Mutating a nanobody against 4-diphosphocytidyl-2-C-methyl-D-erythritol kinase

The target is 4-diphosphocytidyl-2-C-methyl-D-erythritol kinase from Actinomycetes.

Target sequence: MSEAKNSTPSDRDVLDGTGRHPDEWFAFLDIAGASKWQHPQIVGWFATNADHLSNDWAESLAVRYEAARGMTVSE

Starting nanobody, numbered sequentially rather than by an antibody scheme: QVQLQESGGGLVQPGGSLRLSCAASGGTSSLDYLSWVRQAPGEGREWVSSIRVSDGTTFYADSVKGRFTIARDNVKNTLYLLMDSLKSDDTAVYYCAKYTLDPDGGLYSHWGQGTQVTVSS

Computed backbone of the complex, before any changes:
Amino acid sequence: MSEAKNSTPSDRDVLDGTGRHPDEWFAFLDIAGASKWQHPQIVGWFATNADHLSNDWAESLAVRYEAARGMTVSE
Amino acid sequence: QVQLQESGGGLVQPGGSLRLSCAASGGTSSLDYLSWVRQAPGEGREWVSSIRVSDGTTFYADSVKGRFTIARDNVKNTLYLLMDSLKSDDTAVYYCAKYTLDPDGGLYSHWGQGTQVTVSS
């Protein structure tokens, strides 16, 4: 019997915990120009625009967005 | 074809107020995000504010939150930006833009021609 890893919330978890699908959060970030930002600016956007989210949610979504947009340098 | 037309720009003193309008003659759908984006001379475009059509949720850049208010008239398909406490840094051409999220995750946009806002003492 295998159990899913808890390190990355599912799309359903994001919807239930934040009220929006990850694609919708990422659309907002794209519209805001977040693909040109640094990590702290992306987390700060959530603090400004989704202040009901915990910092853990903001960090998790920021990391996921950065990965989806190829913003992390891989070596 | 979607047509977006901005109006309401002008010259105002610091601390003043303006209201911008954007008529969306092609209509809107629940997949749309209506936005204001500005561009100062010699600068890149800067996102200002957005509203999600389906639920009316509003979003703001840090530089304008508390001073600007985005609103939409669902009946007239008109987007507004109420700008208060204007500063010289707010001088720019303000564009209305409509973004649509494709089910495949793509994001498509349509833009108006812009309206000039000048804040000068």

Every structure and binding effect described here is computed, not measured.

The first mutant is Tyr33Ile/Tyr99Phe. Tyr33 in the binder's CDR1 rests against target Ala27, Phe28 and Ile31, and Tyr99 in CDR3 also meets Ile31. With this pair built in, the target is predicted to find the binder a far tighter partner. Ile33 keeps Phe28 and Ile31 but leaves Ala27, Phe99 stays on Ile31, and binder Arg52 gains packing against target Glu24. Both mutations remove a hydroxyl beside a hydrophobic patch, which may make it easier to bury, though their contributions cannot be separated. This mutant becomes the incumbent, the design on which further mutations are made.

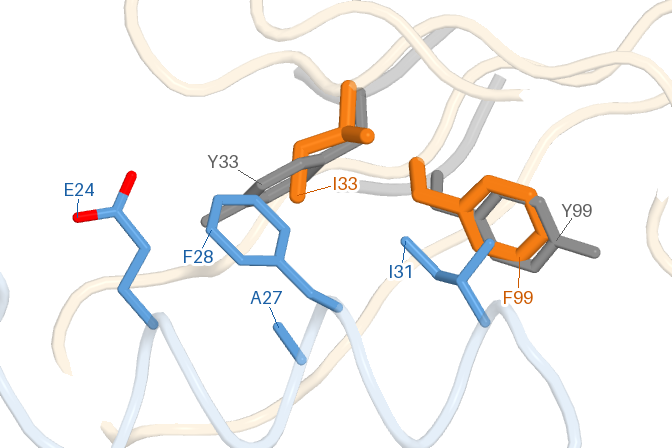
Tyr33Ile/Tyr99Phe, with old side chains in gray, new ones in orange, and target Glu24, Ala27, Phe28 and Ile31 in blue. In every panel, a dashed line is a polar contact in that particular model; the discussion ignores those that don't recur across predictions.

Consider Ser50Arg/Phe59Tyr, both in CDR2. Ser50 only grazes target Ile31, while Phe59 lies against target Phe28, Trp45 and Asn49. Relative to the incumbent, predicted affinity is sharply lowered. No reliable binding pose emerges, so the new contacts are unknown. A long, charged arginine may not fit beside Ile31, and the added hydroxyl may be unwelcome among the target's aromatic rings.

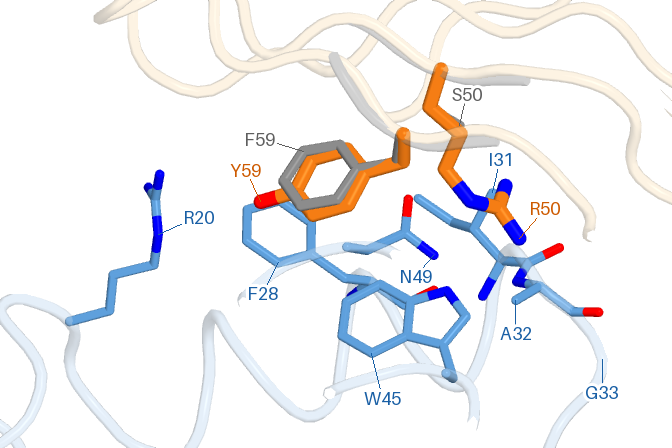
Ser50Arg/Phe59Tyr laid onto the incumbent's pose, near target Phe28, Ile31, Trp45 and Asn49.

Arg52Val/Gly105Ala alters two loops. Arg52 in CDR2 contacts target Phe28 and forms a salt bridge with Glu24, but also sits near the target's positively charged Arg20. Gly105 in CDR3 brushes target Asp23. In this mutant, modelled recognition of the target is improved over the incumbent. Val52 retains only the Phe28 contact, and Ala105 has no lasting partner. Relief of the repulsion from Arg20 may outweigh the lost salt bridge, although an effect of alanine on the loop is also possible. Both mutations are carried forward.

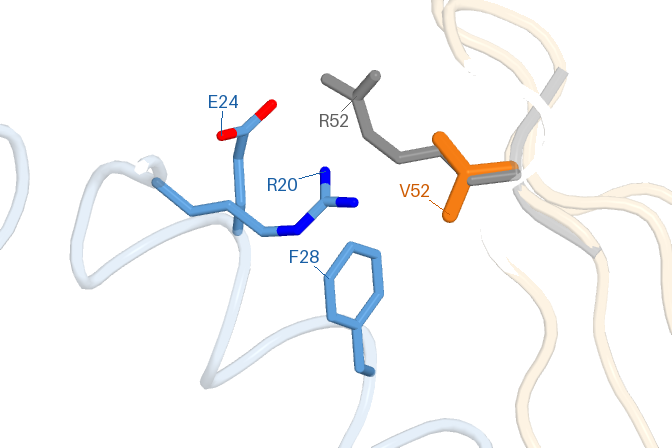
Arg52Val with target Arg20, Glu24 and Phe28.

Next is Asp55Gly/Leu107Arg. Asp55 in CDR2 forms a salt bridge with target Arg20, and Leu107 in CDR3 covers target Ala27 and Ile31. If these mutations are introduced, the target is expected to hold the binder far more loosely. The complex cannot be modelled with confidence. Removing a charge pair and placing a charge on a hydrophobic surface are both plausible causes.

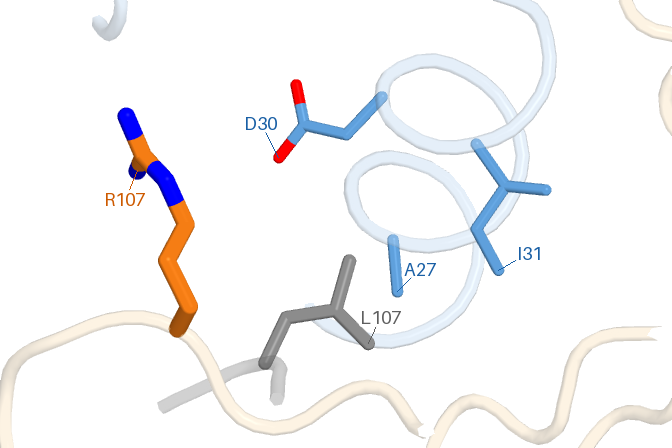
Leu107Arg laid onto the incumbent's pose, with target Ala27, Asp30 and Ile31.

Take Ser35Leu/Leu101Ala. Ser35 in CDR1 just reaches target Ile31, and Leu101 in CDR3 lies along target Asp23, Glu24 and Ala27. Computed affinity falls far below the incumbent's. Leu35 now presses against Ile31, while Ala101 makes no steady contact. The loss could reflect missing CDR3 packing, crowding where the small serine sat, or both. An added hydrophobic contact does not guarantee a better prediction.

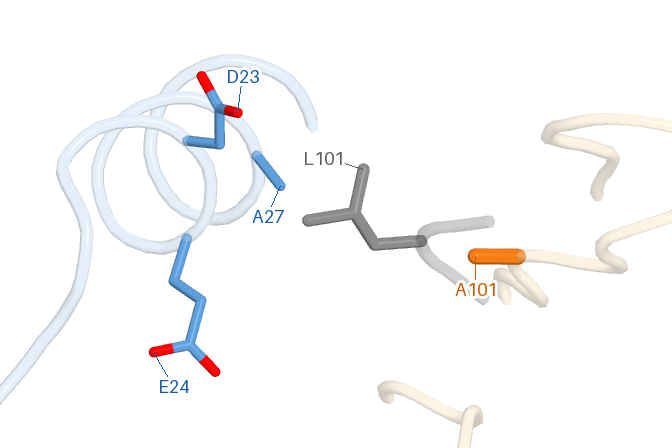
Leu101Ala with target Asp23, Glu24 and Ala27.

Phe99Leu changes only the CDR3 ring that rests on target Ile31. Predicted recognition is much poorer than in the incumbent, and the mutant has no dependable pose. Since leucine is also hydrophobic, the position seems to need the size or flat shape of an aromatic ring, perhaps to support the loop as well as to cover Ile31.

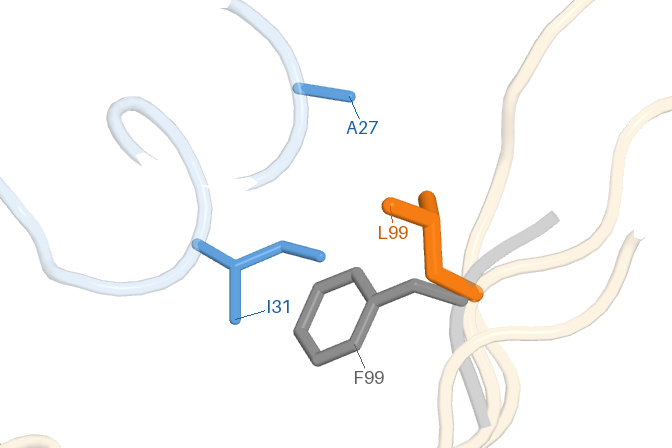
Phe99Leu laid onto the incumbent's pose, with target Ala27 and Ile31.

Phe99Val/Leu107Val replaces two CDR3 residues that share target Ile31, with Leu107 also reaching Ala27. With both valines in place, the binder is predicted to be a far looser partner. Its placement on the target is uncertain. The shorter side chains probably leave the patch poorly covered, in line with Phe99Leu, but the separate cost of Val107 is unknown.

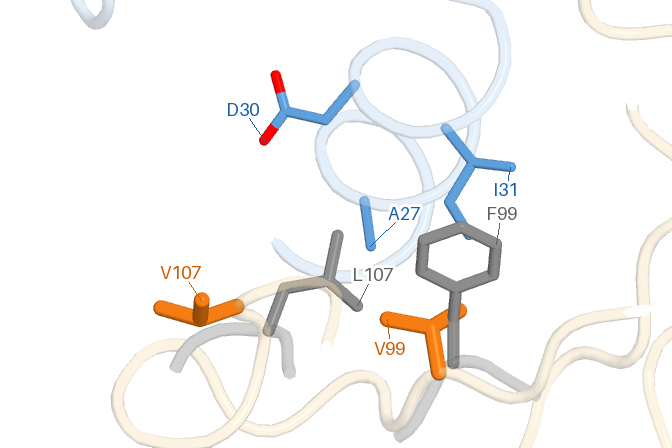
Phe99Val/Leu107Val laid onto the incumbent's pose, with target Ala27, Asp30 and Ile31.

Consider Ile33Met, at the CDR1 position touching target Phe28 and Ile31. Predicted affinity is neither appreciably raised nor lowered. Methionine reaches the same two residues, suggesting that a flexible nonpolar chain serves about as well as a branched one. The incumbent keeps Ile33.

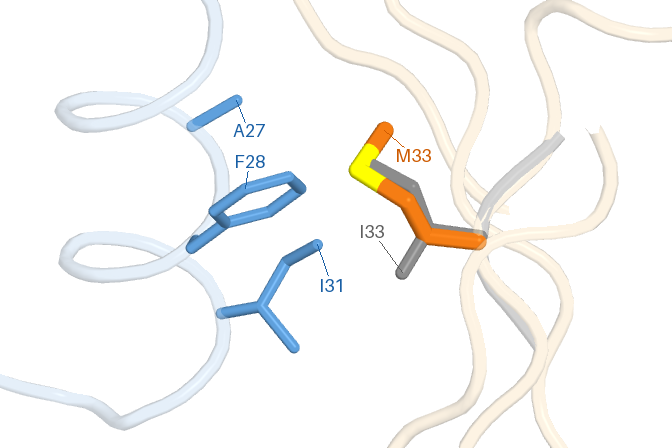
Ile33Met with target Ala27, Phe28 and Ile31.

Ile33Phe/Val52Leu enlarges two side chains that meet target Phe28, of which Ile33 also touches Ile31. In this mutant, computed recognition is far poorer than in the incumbent. Phe33 keeps both contacts and adds target Ala27, Leu52 stays on Phe28, and binder Thr57 gains packing against target Arg20. These contacts do not explain the loss. Phe33 does reproduce the footprint of the original tyrosine, so a ring here may seat the binder less well.

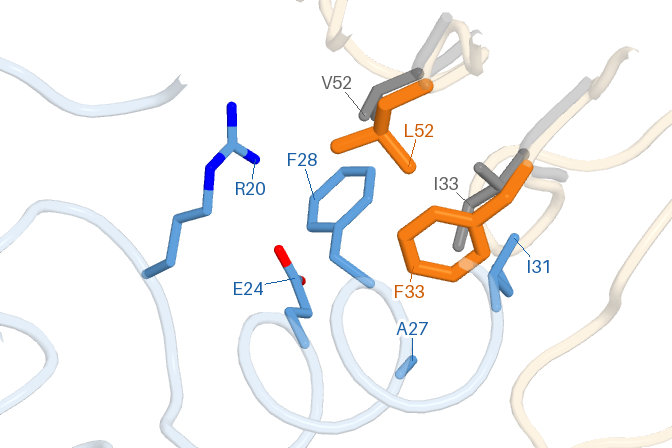
Ile33Phe/Val52Leu with target Arg20, Glu24, Ala27, Phe28 and Ile31.

Leu107Tyr puts a ring in place of the CDR3 leucine on target Ala27 and Ile31. If it is engineered in, the target is expected to find the binder an essentially unchanged partner. Tyr107 lies against Ala27 and Asp30, while binder Leu101 loses its contacts with target Asp23, Glu24 and Ala27. The loop appears to trade one packing arrangement for another of similar value. Leu107 stays.

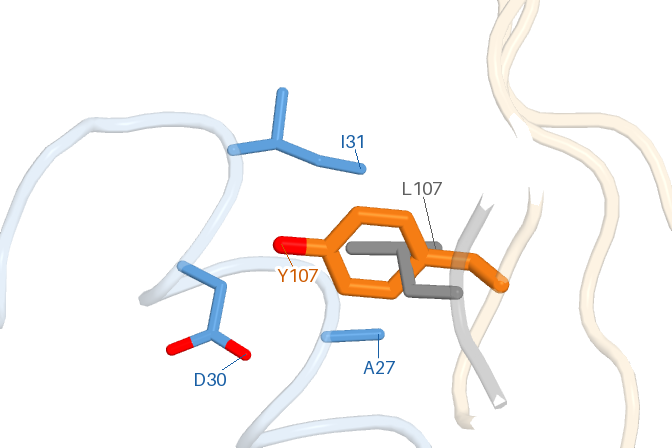
Leu107Tyr with target Ala27, Asp30 and Ile31.

Now take Asp102Ser/Gly106Arg, at two CDR3 positions with no steady hold on the target. Relative to the incumbent, modelled affinity is greatly lowered. The binder adopts a different pose, with Arg106 grazing target Asn49 and Ser102 still without a partner. Glycine may permit a backbone turn that arginine disfavors, or the shift toward positive charge may redirect the loop.

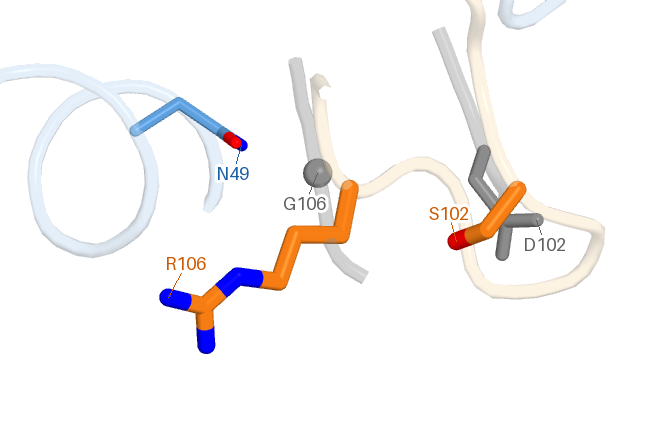
Asp102Ser/Gly106Arg with target Asn49, the incumbent laid onto the mutant's pose.

Pro103Asp changes another CDR3 residue that lacks a persistent target contact. In this mutant, predicted recognition is improved over the incumbent. Asp103 has no steady contact either, so direct interactions do not explain the gain. Releasing proline's backbone constraint or altering the loop's charge might help. The mutation joins the incumbent.

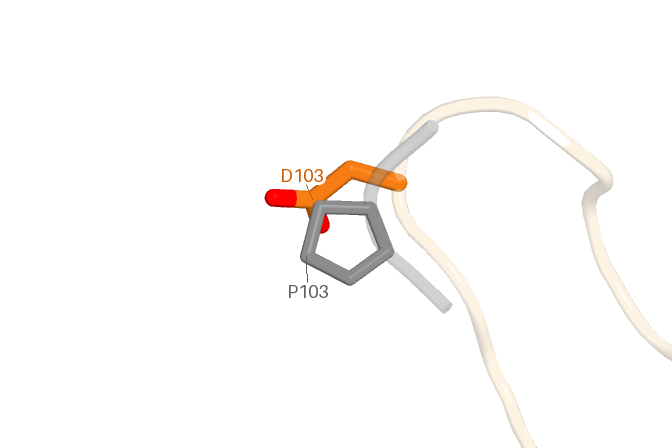
Pro103Asp, with no target residue near enough to be drawn.

Ile33Gln/Val52Arg changes the isoleucine on target Phe28 and Ile31 and returns the valine on Phe28 to its starting identity. With these mutations, the target is predicted to find the binder a much looser partner. No trustworthy pose is obtained. Arg52 was compatible with a defined pose in earlier designs, so suspicion falls on the polar glutamine beside the hydrophobic patch, possibly compounded by renewed repulsion from target Arg20.

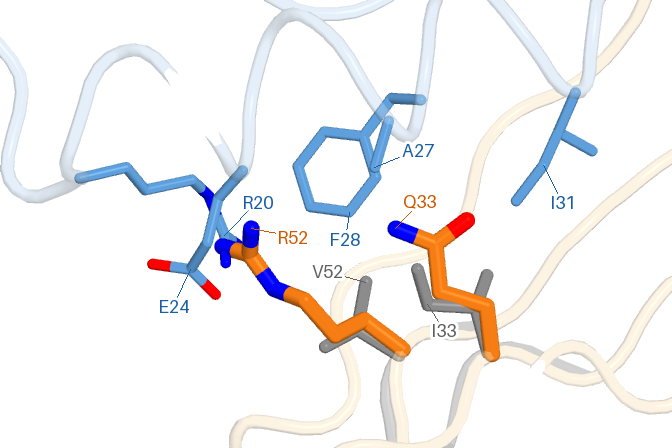
Ile33Gln/Val52Arg laid onto the incumbent's pose, near target Arg20, Glu24, Phe28 and Ile31.

Consider Ser35Phe/Phe59Leu. Ser35 lightly touches target Ile31, and Phe59 sits against target Phe28, Trp45 and Asn49. Computed affinity drops steeply from the incumbent's. Phe35 meets Ile31 and Leu59 keeps the old ring's partners, but binder Trp47 loses target Trp45, and binder Leu101 and Leu107 both lose target Ala27. Bulk at position 35 may wedge the surfaces apart, which would also fit the Ser35Leu/Leu101Ala result, though neither mutant isolates it.

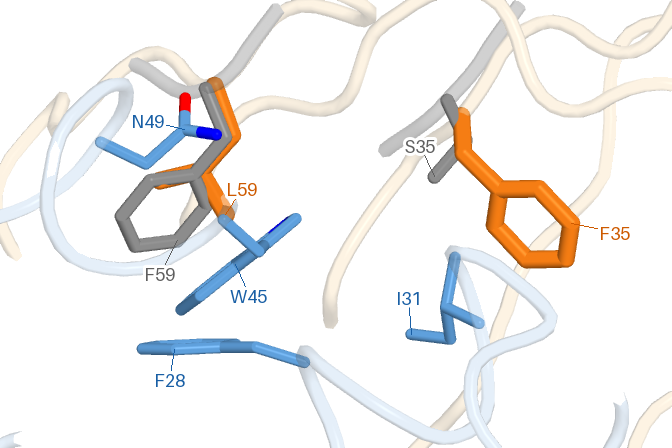
Ser35Phe/Phe59Leu with target Phe28, Ile31, Trp45 and Asn49.

Thr58Val swaps a hydroxyl for a methyl on a CDR2 residue that skims target Asn49. Modelled recognition is about equal to the incumbent's. Val58 makes the same marginal contact, so the hydroxyl probably contributes little to the interface. Thr58 is retained.

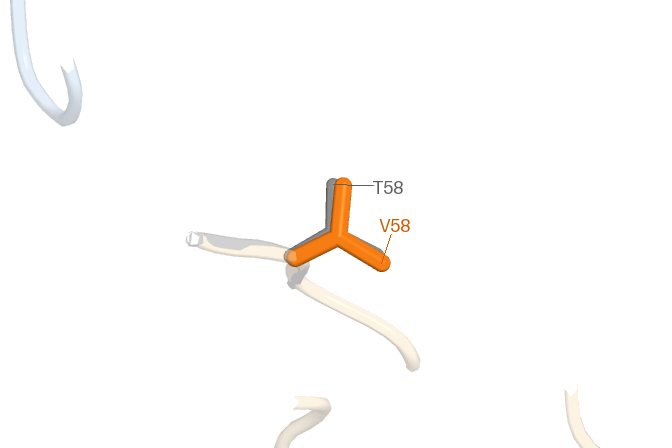
Thr58Val, with no target residue close enough to be drawn.

Val52Leu alone lengthens the CDR2 side chain on target Phe28. If it is introduced, the target is expected to hold the binder about as tightly as before. Leu52 keeps the Phe28 contact, and the incumbent keeps valine. This tolerance suggests that the loss with Ile33Phe/Val52Leu comes from Phe33, or from enlarging both neighbors at once.

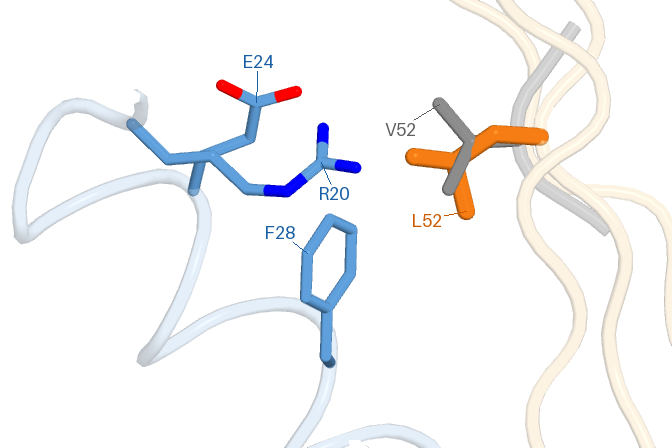
Val52Leu with target Arg20, Glu24 and Phe28.

The best design overall is Tyr33Ile/Arg52Val/Tyr99Phe/Pro103Asp/Gly105Ala. Its predicted binding is far better than that of the starting nanobody, and its interface is modelled with confidence.

Final sequence: QVQLQESGGGLVQPGGSLRLSCAASGGTSSLDILSWVRQAPGEGREWVSSIVVSDGTTFYADSVKGRFTIARDNVKNTLYLLMDSLKSDDTAVYYCAKFTLDDDAGLYSHWGQGTQVTVSS

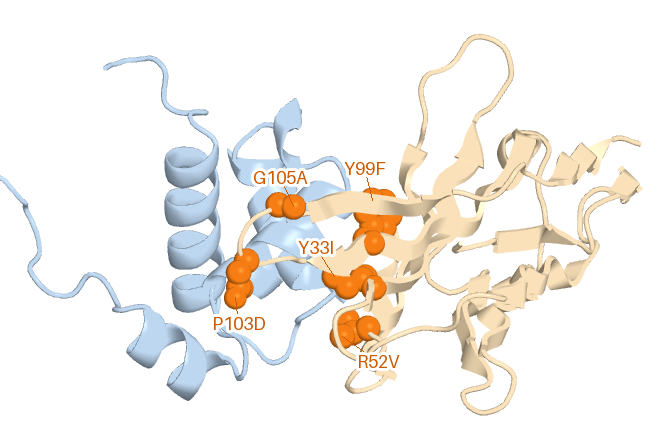
The whole final complex, with the target pale blue, the binder pale orange and side chains that differ from the start as orange spheres.

The predictions favor a closely fitted hydrophobic cover over the target's helical Ala27, Phe28 and Ile31. On the binder, that means isoleucine or methionine at 33, valine or leucine at 52, phenylalanine at 99, and leucine or tyrosine at 107. In the best design, Leu101 extends the cover toward target Asp23 and Glu24, while the aromatic Trp47 and Phe59 link it to target Trp45.

Polar contacts line the rim, although none is tested alone. Binder Asp55 and Thr57 engage target Arg20 through a salt bridge and a hydrogen bond. In the framework, Tyr60 makes a backbone hydrogen bond with target Asn49, and Asp62 and Lys65 hydrogen-bond to target Thr48. Away from direct contact, the predictions prefer aspartate to proline at binder position 103.

The clearest thing to avoid is a smaller aliphatic side chain at binder position 99. On the less certain evidence of paired mutations, the predictions also disfavor aromatic or polar residues at 33, bulk at 35, arginine at 50, 52, 106 or 107, and giving up Asp55 or Phe59.